Biochemist: The target is a globin from Antarcticimicrobium, possibly one domain of it: MLTNDLCETLPLVFQNKARIADRFYQAMFRLAPETRAHFGGGFGEQKSVFAMLIVKIAQSAGNPDALEQIARHMVEVHRRHGISAADFRIAGRALREALESSLSEGLTVRQLARWTRVADTLIQRMIALSD

The starting nanobody, numbered sequentially, is: QVQLVESGGGLVQPGGSLRLSCAASGFFIDLADMYWVRQAPGKGPEWLSHMKYDGSIKKYTDSVKGRFTISRDNAKNTLYLQMNSLKPDDTAVYYCVAKIYLSGGDLYWGQGTQVTVSS

Folding the sequences together gives this model.
Amino acid sequence: MLTNDLCETLPLVFQNKARIADRFYQAMFRLAPETRAHFGGGFGEQKSVFAMLIVKIAQSAGNPDALEQIARHMVEVHRRHGISAADFRIAGRALREALESSLSEGLTVRQLARWTRVADTLIQRMIALSD
Amino acid sequence: QVQLVESGGGLVQPGGSLRLSCAASGFFIDLADMYWVRQAPGKGPEWLSHMKYDGSIKKYTDSVKGRFTISRDNAKNTLYLQMNSLKPDDTAVYYCVAKIYLSGGDLYWGQGTQVTVSS
Repeated sequence: MLTNDLCETLPLVFQNKARIADRFYQAMFRLAPETRAHFGGGFGEQKSVFAMLIVKIAQSAGNPDALEQIARHMVEVHRRHGISAADFRIAGRALREALESSLSEGLTVRQLARWTRVADTLIQRMIALSD
Repeated sequence: QVQLVESGGGLVQPGGSLRLSCAASGFFIDLADMYWVRQAPGKGPEWLSHMKYDGSIKKYTDSVKGRFTISRDNAKNTLYLQMNSLKPDDTAVYYCVAKIYLSGGDLYWGQGTQVTVSS
């Protein structure tokens, strides 16, 4: 269940999902250049699917069980590629940068901090589930 | 774990209908491309239909166009194949297949469900 202030900002997250996805991958490739090889042909589709994941995370922000489910699915789909807790930490830094750079213009500092906390919570669960 | 479980197969007379289901777990089907594939005895696999992650339908193979309809229910995380006007040539094991972009574009296959069209 979303709080009132998260509900009020949800449309802005949806409006910026493509920008968030684009900036996430820009940050990922800067922080861990070797990850670029994992996204060969079909990278446009990869970004579009990540943008849809951003929407799913945003819709689940007030629901701990839904966020846990997302974390479990993300760990599971990466399991056979040997993705580590360290890789998820890098992804978390990239996601925080993407949120901050994409949403700061339309949100108060408090609202932005709420969304970055949702992202951090998700990443921490993914790290814990991957150990 | 990523898992796809097909159901709804069985024996049906020519001209009949069946609806196949594919229950997915370990990923969200609205973040994957989904396919139906069948394999008849002694033949190679035939890729029947493709639904993209955004819900758009890429295509149907000519042998089933107009008779089969791919659909999904994202809330139930389930893919469907409605099969009408079944013919003996539709006899096959039917598989649900997922392409999961967030895992690098890997393909995951279900165990299959048998459809037999016979008098």

Structural biologist: All structures and binding changes here are computed from predicted interfaces, not measured.

Biochemist: What does the first trial, G104P in the nanobody's CDR3, do?

Structural biologist: The modelled interaction is essentially unchanged. Glycine only grazes the target's H38, and proline merely brushes that residue and A37. The starting design remains the baseline.

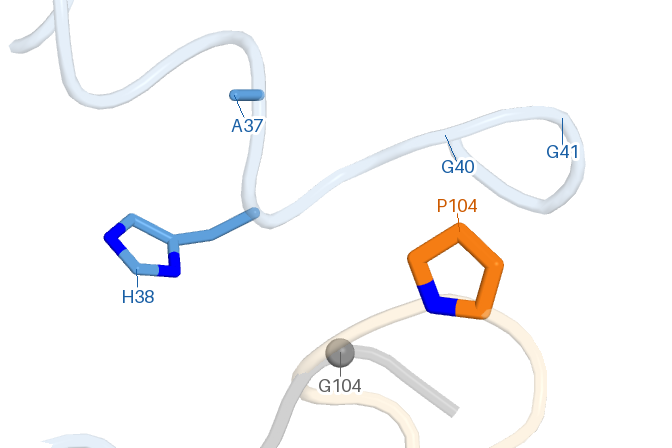
G104P near target A37 and H38, with the old side chain gray, the new one orange and target residues blue. Dashes in these pictures mark polar contacts in a single prediction; a bond that most other predictions lack is treated as absent in the text.

Biochemist: What about L102F+G104S?

Structural biologist: The pair is predicted to diminish binding sharply, leaving no reliable pose. The binder's L102 normally lies against the target's hydrophobic V49, F50 and M74. Phenylalanine may be too bulky there, though the serine could also be responsible.

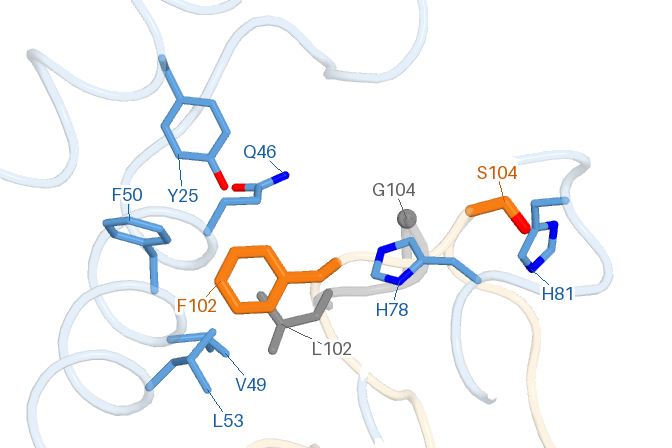
L102F+G104S with target V49, F50, L53 and H78.

Biochemist: And Y101L+Y108W?

Structural biologist: The modelled interaction gets much weaker, and the complex cannot be placed with confidence. In the baseline, Y101 hydrogen-bonds to the target's E45 and Y108 to its R80. Both hydroxyls go and both shapes change, so the cause is unclear.

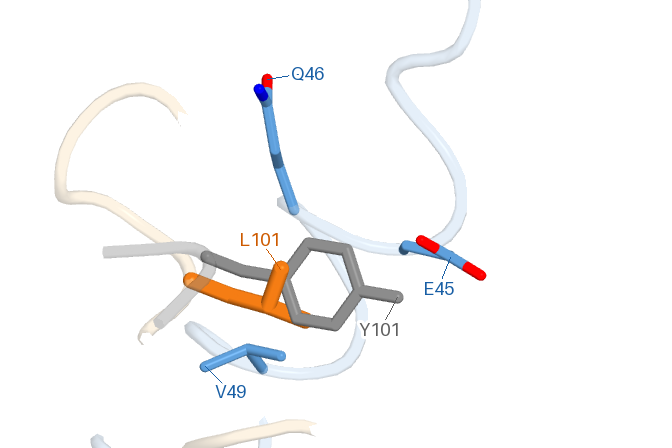
Y101L with target E45, Q46 and V49.

Biochemist: How does G26H+S103P fare?

Structural biologist: It is predicted to boost binding and becomes the baseline. In CDR1, histidine rests on the target's E76, which glycine hardly reached. Proline trades serine's contacts with target V77 and H81 for packing on H38 and F39, while the binder's L102 shifts toward V77. Proline may usefully stiffen CDR3, but either substitution could account for the gain.

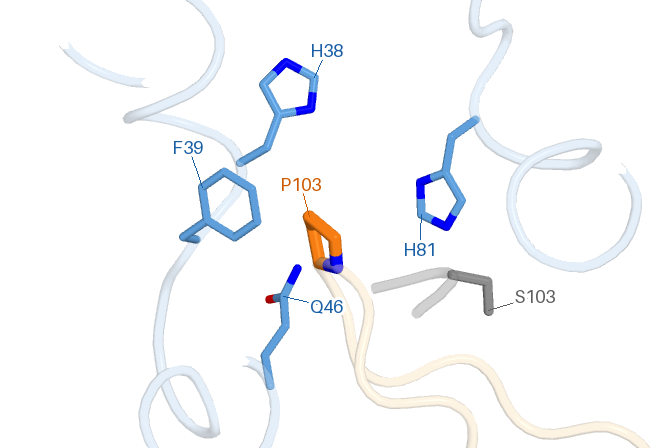
S103P with target H38, F39 and H81.

Biochemist: What happens with P103V?

Structural biologist: The modelled interaction gets far weaker. Valine keeps the target's H38 but exchanges F39 for H81. That seems little for such a drop, so proline's hold on the backbone may matter.

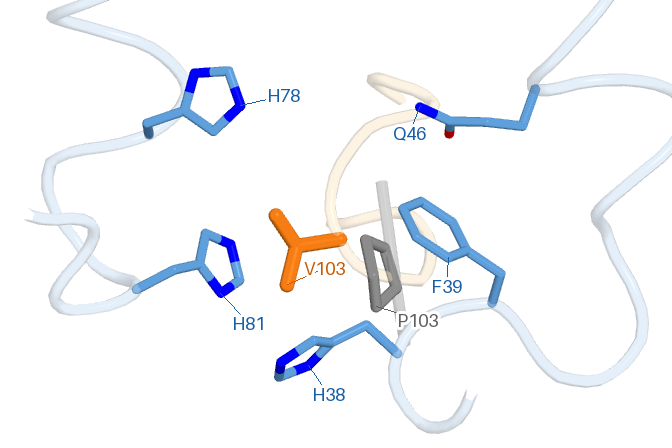
P103V with target H38, F39 and H81.

Biochemist: And G104D+Y108F?

Structural biologist: Predicted binding diminishes greatly, with no dependable pose. Aspartate adds a charge where glycine skimmed the target's H38, and phenylalanine removes the hydroxyl from a ring lying on its R80. Their effects cannot be separated.

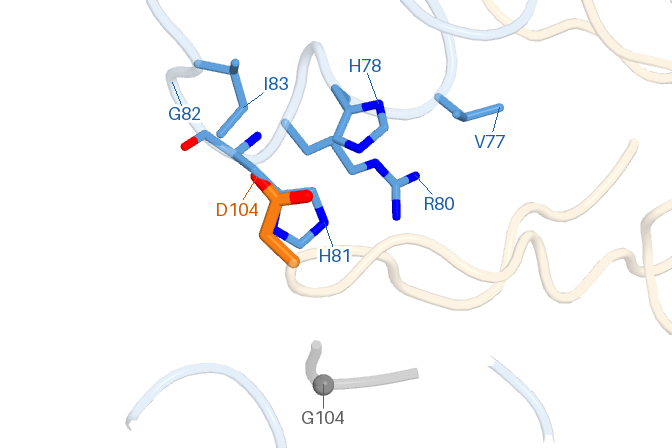
G104D, laid onto the baseline pose, near target H78, R80 and H81.

Biochemist: What does P103L give?

Structural biologist: A weaker modelled interaction. Leucine keeps the target's H38 and F39 and also reaches H78, H81 and I83, while the binder's G104 gains a backbone hydrogen bond to H38. The contacts don't explain the loss, which again suggests that proline's rigidity counts.

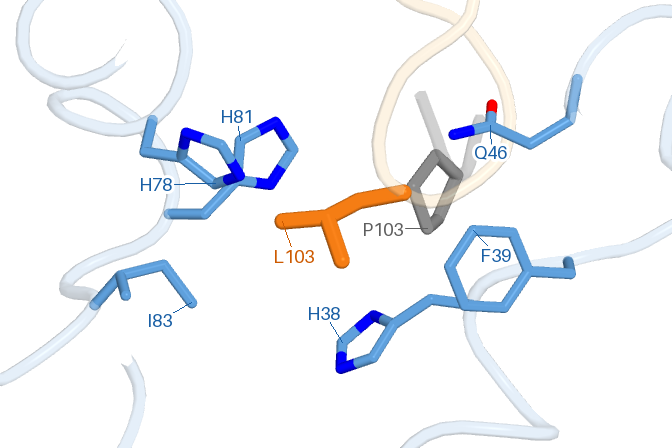
P103L with target H38, F39, H78, H81 and I83.

Biochemist: And combined, as I100L+P103L?

Structural biologist: This is also predicted to diminish binding. Leucine at 100 sits on the target's V77 just as isoleucine does, and L103 makes the same contacts as in the previous trial. The extra substitution does not make up for losing proline.

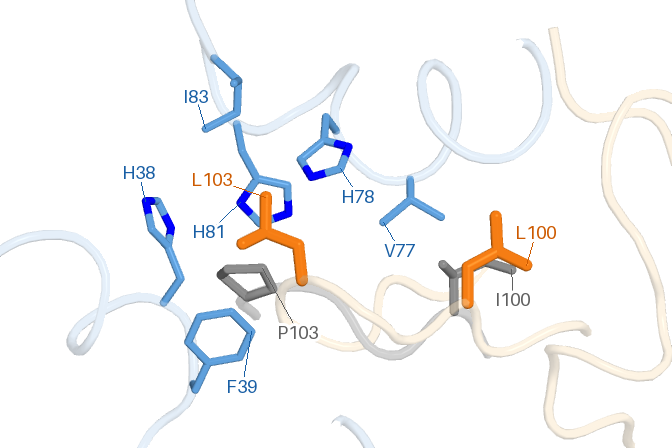
I100L+P103L with target H38, F39, V77 and H81.

Biochemist: What about L102R?

Structural biologist: The modelled interaction gets much weaker, and no credible pose emerges. In this baseline, leucine nestles against the target's V77, H78 and H81. A long, charged side chain is probably hard to bury there.

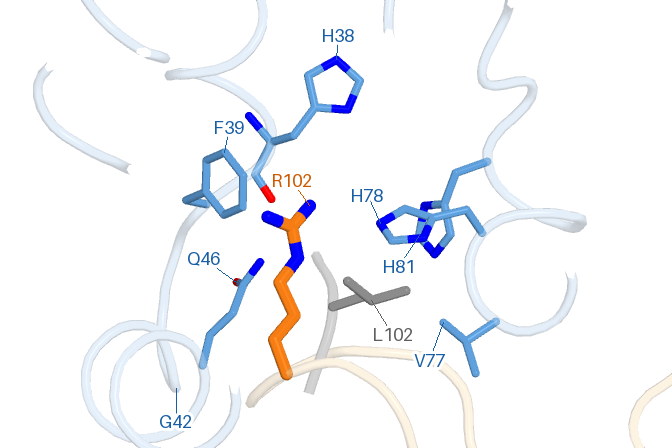
L102R, laid onto the baseline pose, with target V77, H78 and H81.

Biochemist: How does G104Y do?

Structural biologist: The modelled interaction gets stronger, and this is the new baseline. Where glycine offered almost nothing, tyrosine lies against the target's H38, F39 and H81, a ring-rich patch that plausibly suits an aromatic partner. The binder's L102 also returns to target V49, and Y101 gains a backbone hydrogen bond to target Q46.

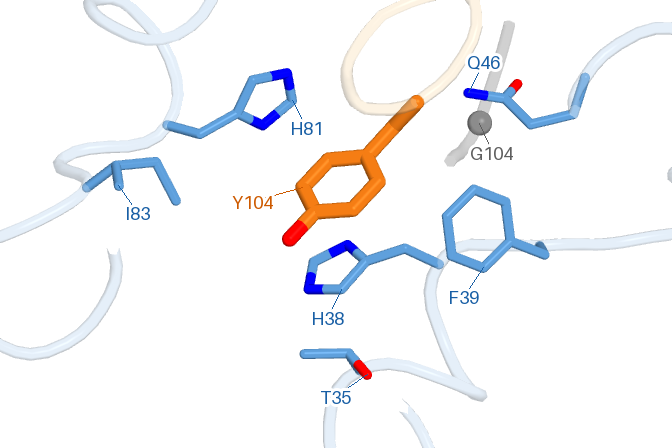
G104Y with target H38, F39 and H81.

Biochemist: And Y104L?

Structural biologist: It is predicted to diminish binding. Leucine touches the same target residues, but the backbone hydrogen bonds from binder Y101 and P103 to target Q46 disappear. The flat ring may seat the loop better.

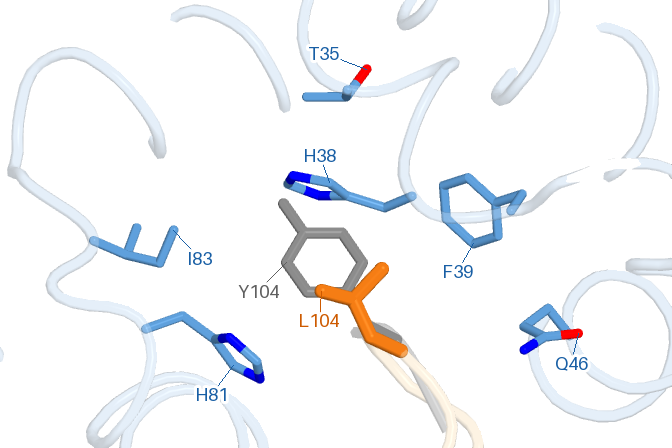
Y104L with target H38, F39, Q46 and H81.

Biochemist: What comes of D30E+Y104E?

Structural biologist: A far weaker modelled interaction, without a trustworthy pose. Glutamate at 30 lengthens the side chain that forms a salt bridge with the target's K56. At 104, it puts a charge where the ring was packed. I suspect the latter, but neither is tested alone.

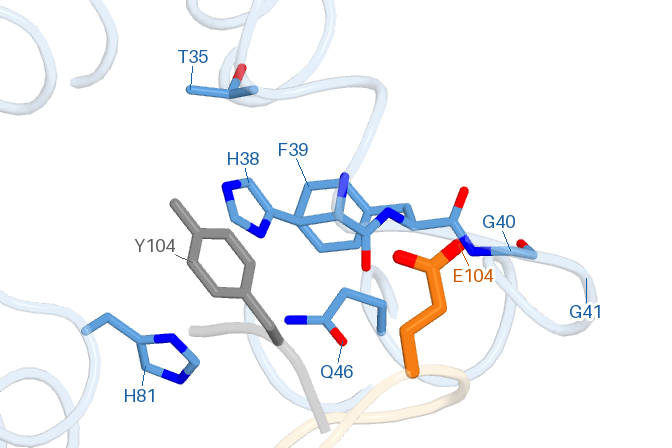
Y104E, laid onto the baseline pose, with target H38, F39 and H81.

Biochemist: And Y101M+L102T?

Structural biologist: The modelled interaction gets weaker. Methionine still packs against the target's E45 and V49 but lacks the hydrogen bonds to E45 and Q46. Threonine leaves target V49, F50 and L53 for V77 and a backbone bond to Q46. Vacating that hydrophobic patch is a likely cost, though both substitutions may contribute.

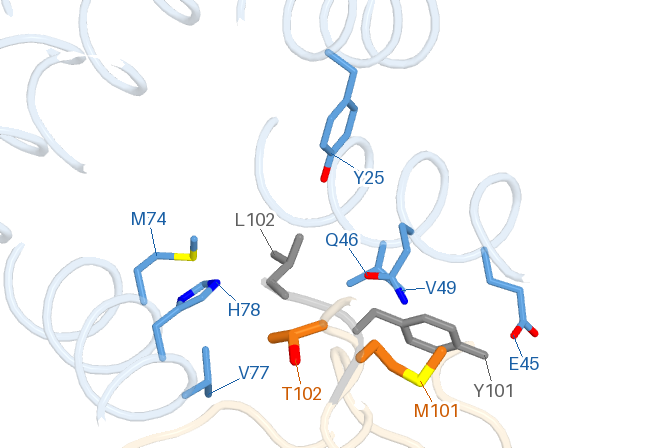
Y101M+L102T with target E45, Q46, V49 and V77.

Biochemist: What does A32S+Y108I do?

Structural biologist: The pair is predicted to boost binding and is carried forward as the baseline. Neither alanine nor serine at 32 touches the target consistently. Isoleucine gives up tyrosine's hydrogen bond to target R80 but still leans on it, and the binder's framework residue V2 gains contact with target E76 and R80. The smaller side chain may let the framework settle closer, though serine could act indirectly.

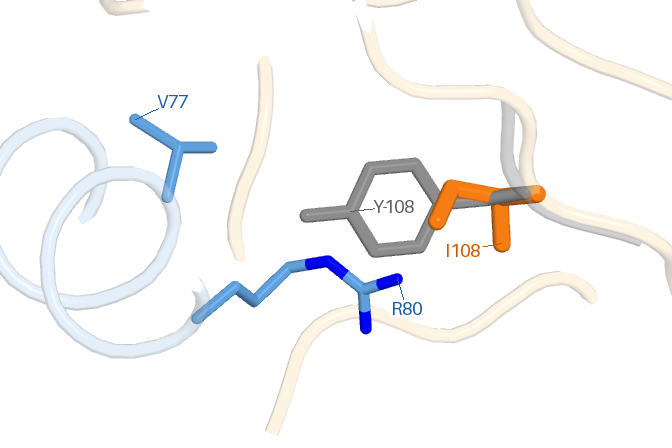
Y108I with target V77 and R80.

Biochemist: What about L102V?

Structural biologist: Predicted binding diminishes steeply. Valine loses the target's V49, F50 and L53 and sits by V77 and H78 instead. Being hydrophobic is apparently not enough, and leucine's length and shape seem to matter.

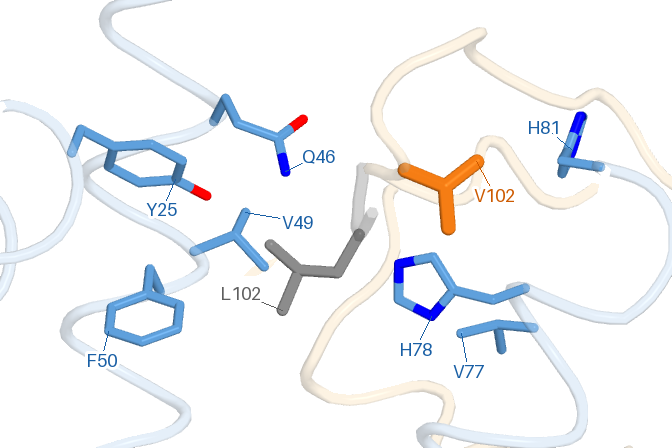
L102V with target V49, F50, V77 and H78.

Biochemist: And Y101F?

Structural biologist: The modelled interaction stays about level, so the baseline stands. Phenylalanine loses the hydrogen bond to the target's E45 but preserves the packing on E45 and V49 and the backbone bond to Q46. The hydroxyl looks dispensable.

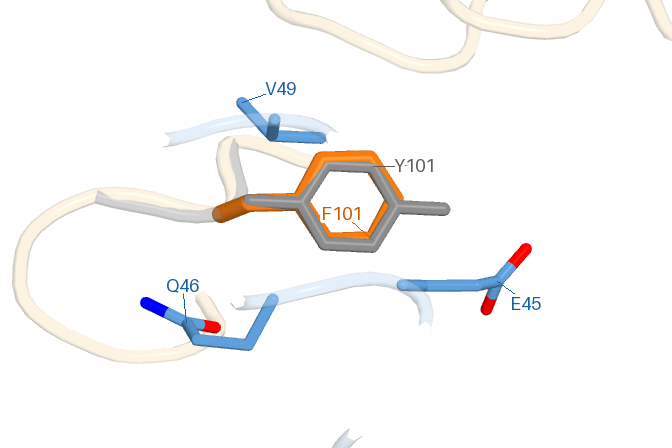
Y101F with target E45, Q46 and V49.

Biochemist: How does F28Q+L102N fare?

Structural biologist: The modelled interaction gets far weaker, with no convincing pose. In the baseline, F28 lies across the target's K56, Q69, I70 and H73, and L102 covers its V49, F50 and L53. Polar amides probably replace that nonpolar packing poorly, but the loss cannot be assigned to either one.

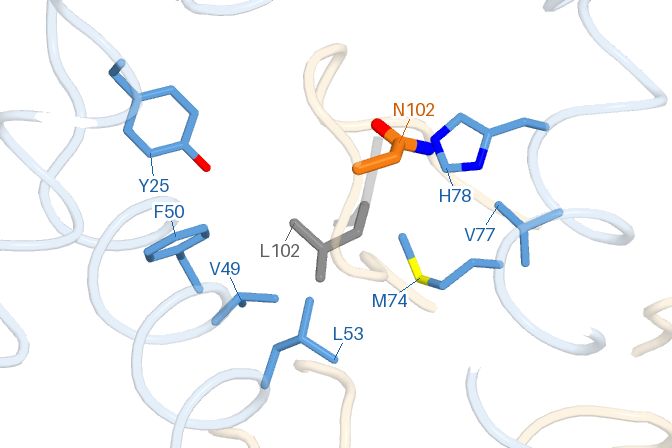
L102N with target V49, F50 and L53.

Biochemist: Which design is best overall?

Structural biologist: The one carrying G26H+A32S+S103P+G104Y+Y108I. It is predicted to bind far more strongly than the start, with a confidently modelled interface.

Its sequence is: QVQLVESGGGLVQPGGSLRLSCAASHFFIDLSDMYWVRQAPGKGPEWLSHMKYDGSIKKYTDSVKGRFTISRDNAKNTLYLQMNSLKPDDTAVYYCVAKIYLPYGDLIWGQGTQVTVSS

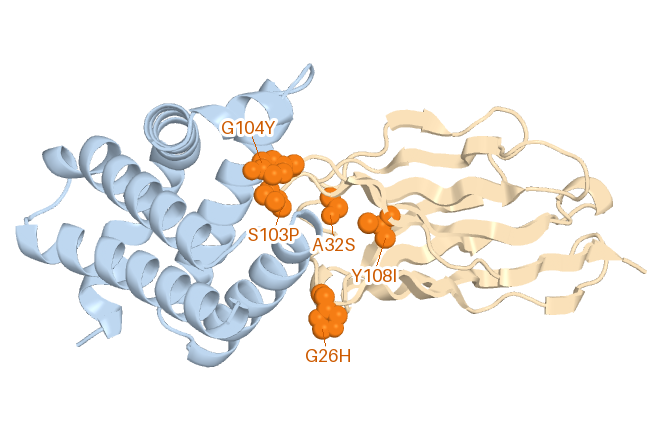
The final complex, with the target pale blue, the binder pale orange and side chains that differ from the start as orange spheres.

Biochemist: So what does this target want from a binder?

Structural biologist: The predictions favor a CDR3 with an aromatic ring at 101 against the target's E45 and V49, and leucine at 102 on its V49, F50 and L53. They favor proline at 103 beside target H78, H81 and I83, and tyrosine at 104 against target H38, F39 and H81. Histidine at 26, by target E76, and isoleucine at 108, on target R80, are supported only as parts of pairs.

Around these, the binder's F28, L31, Y53 and I100 pack on the target's helices, and its D30, K52 and D106 form salt bridges with target K56, E45 and R80, respectively. None of those binder positions is varied alone.

The predictions argue against shortening or charging the side chain at 102, replacing P103 with valine or leucine, and swapping Y104 for leucine. Acidic residues at 104 also look risky, though they appear only alongside other substitutions.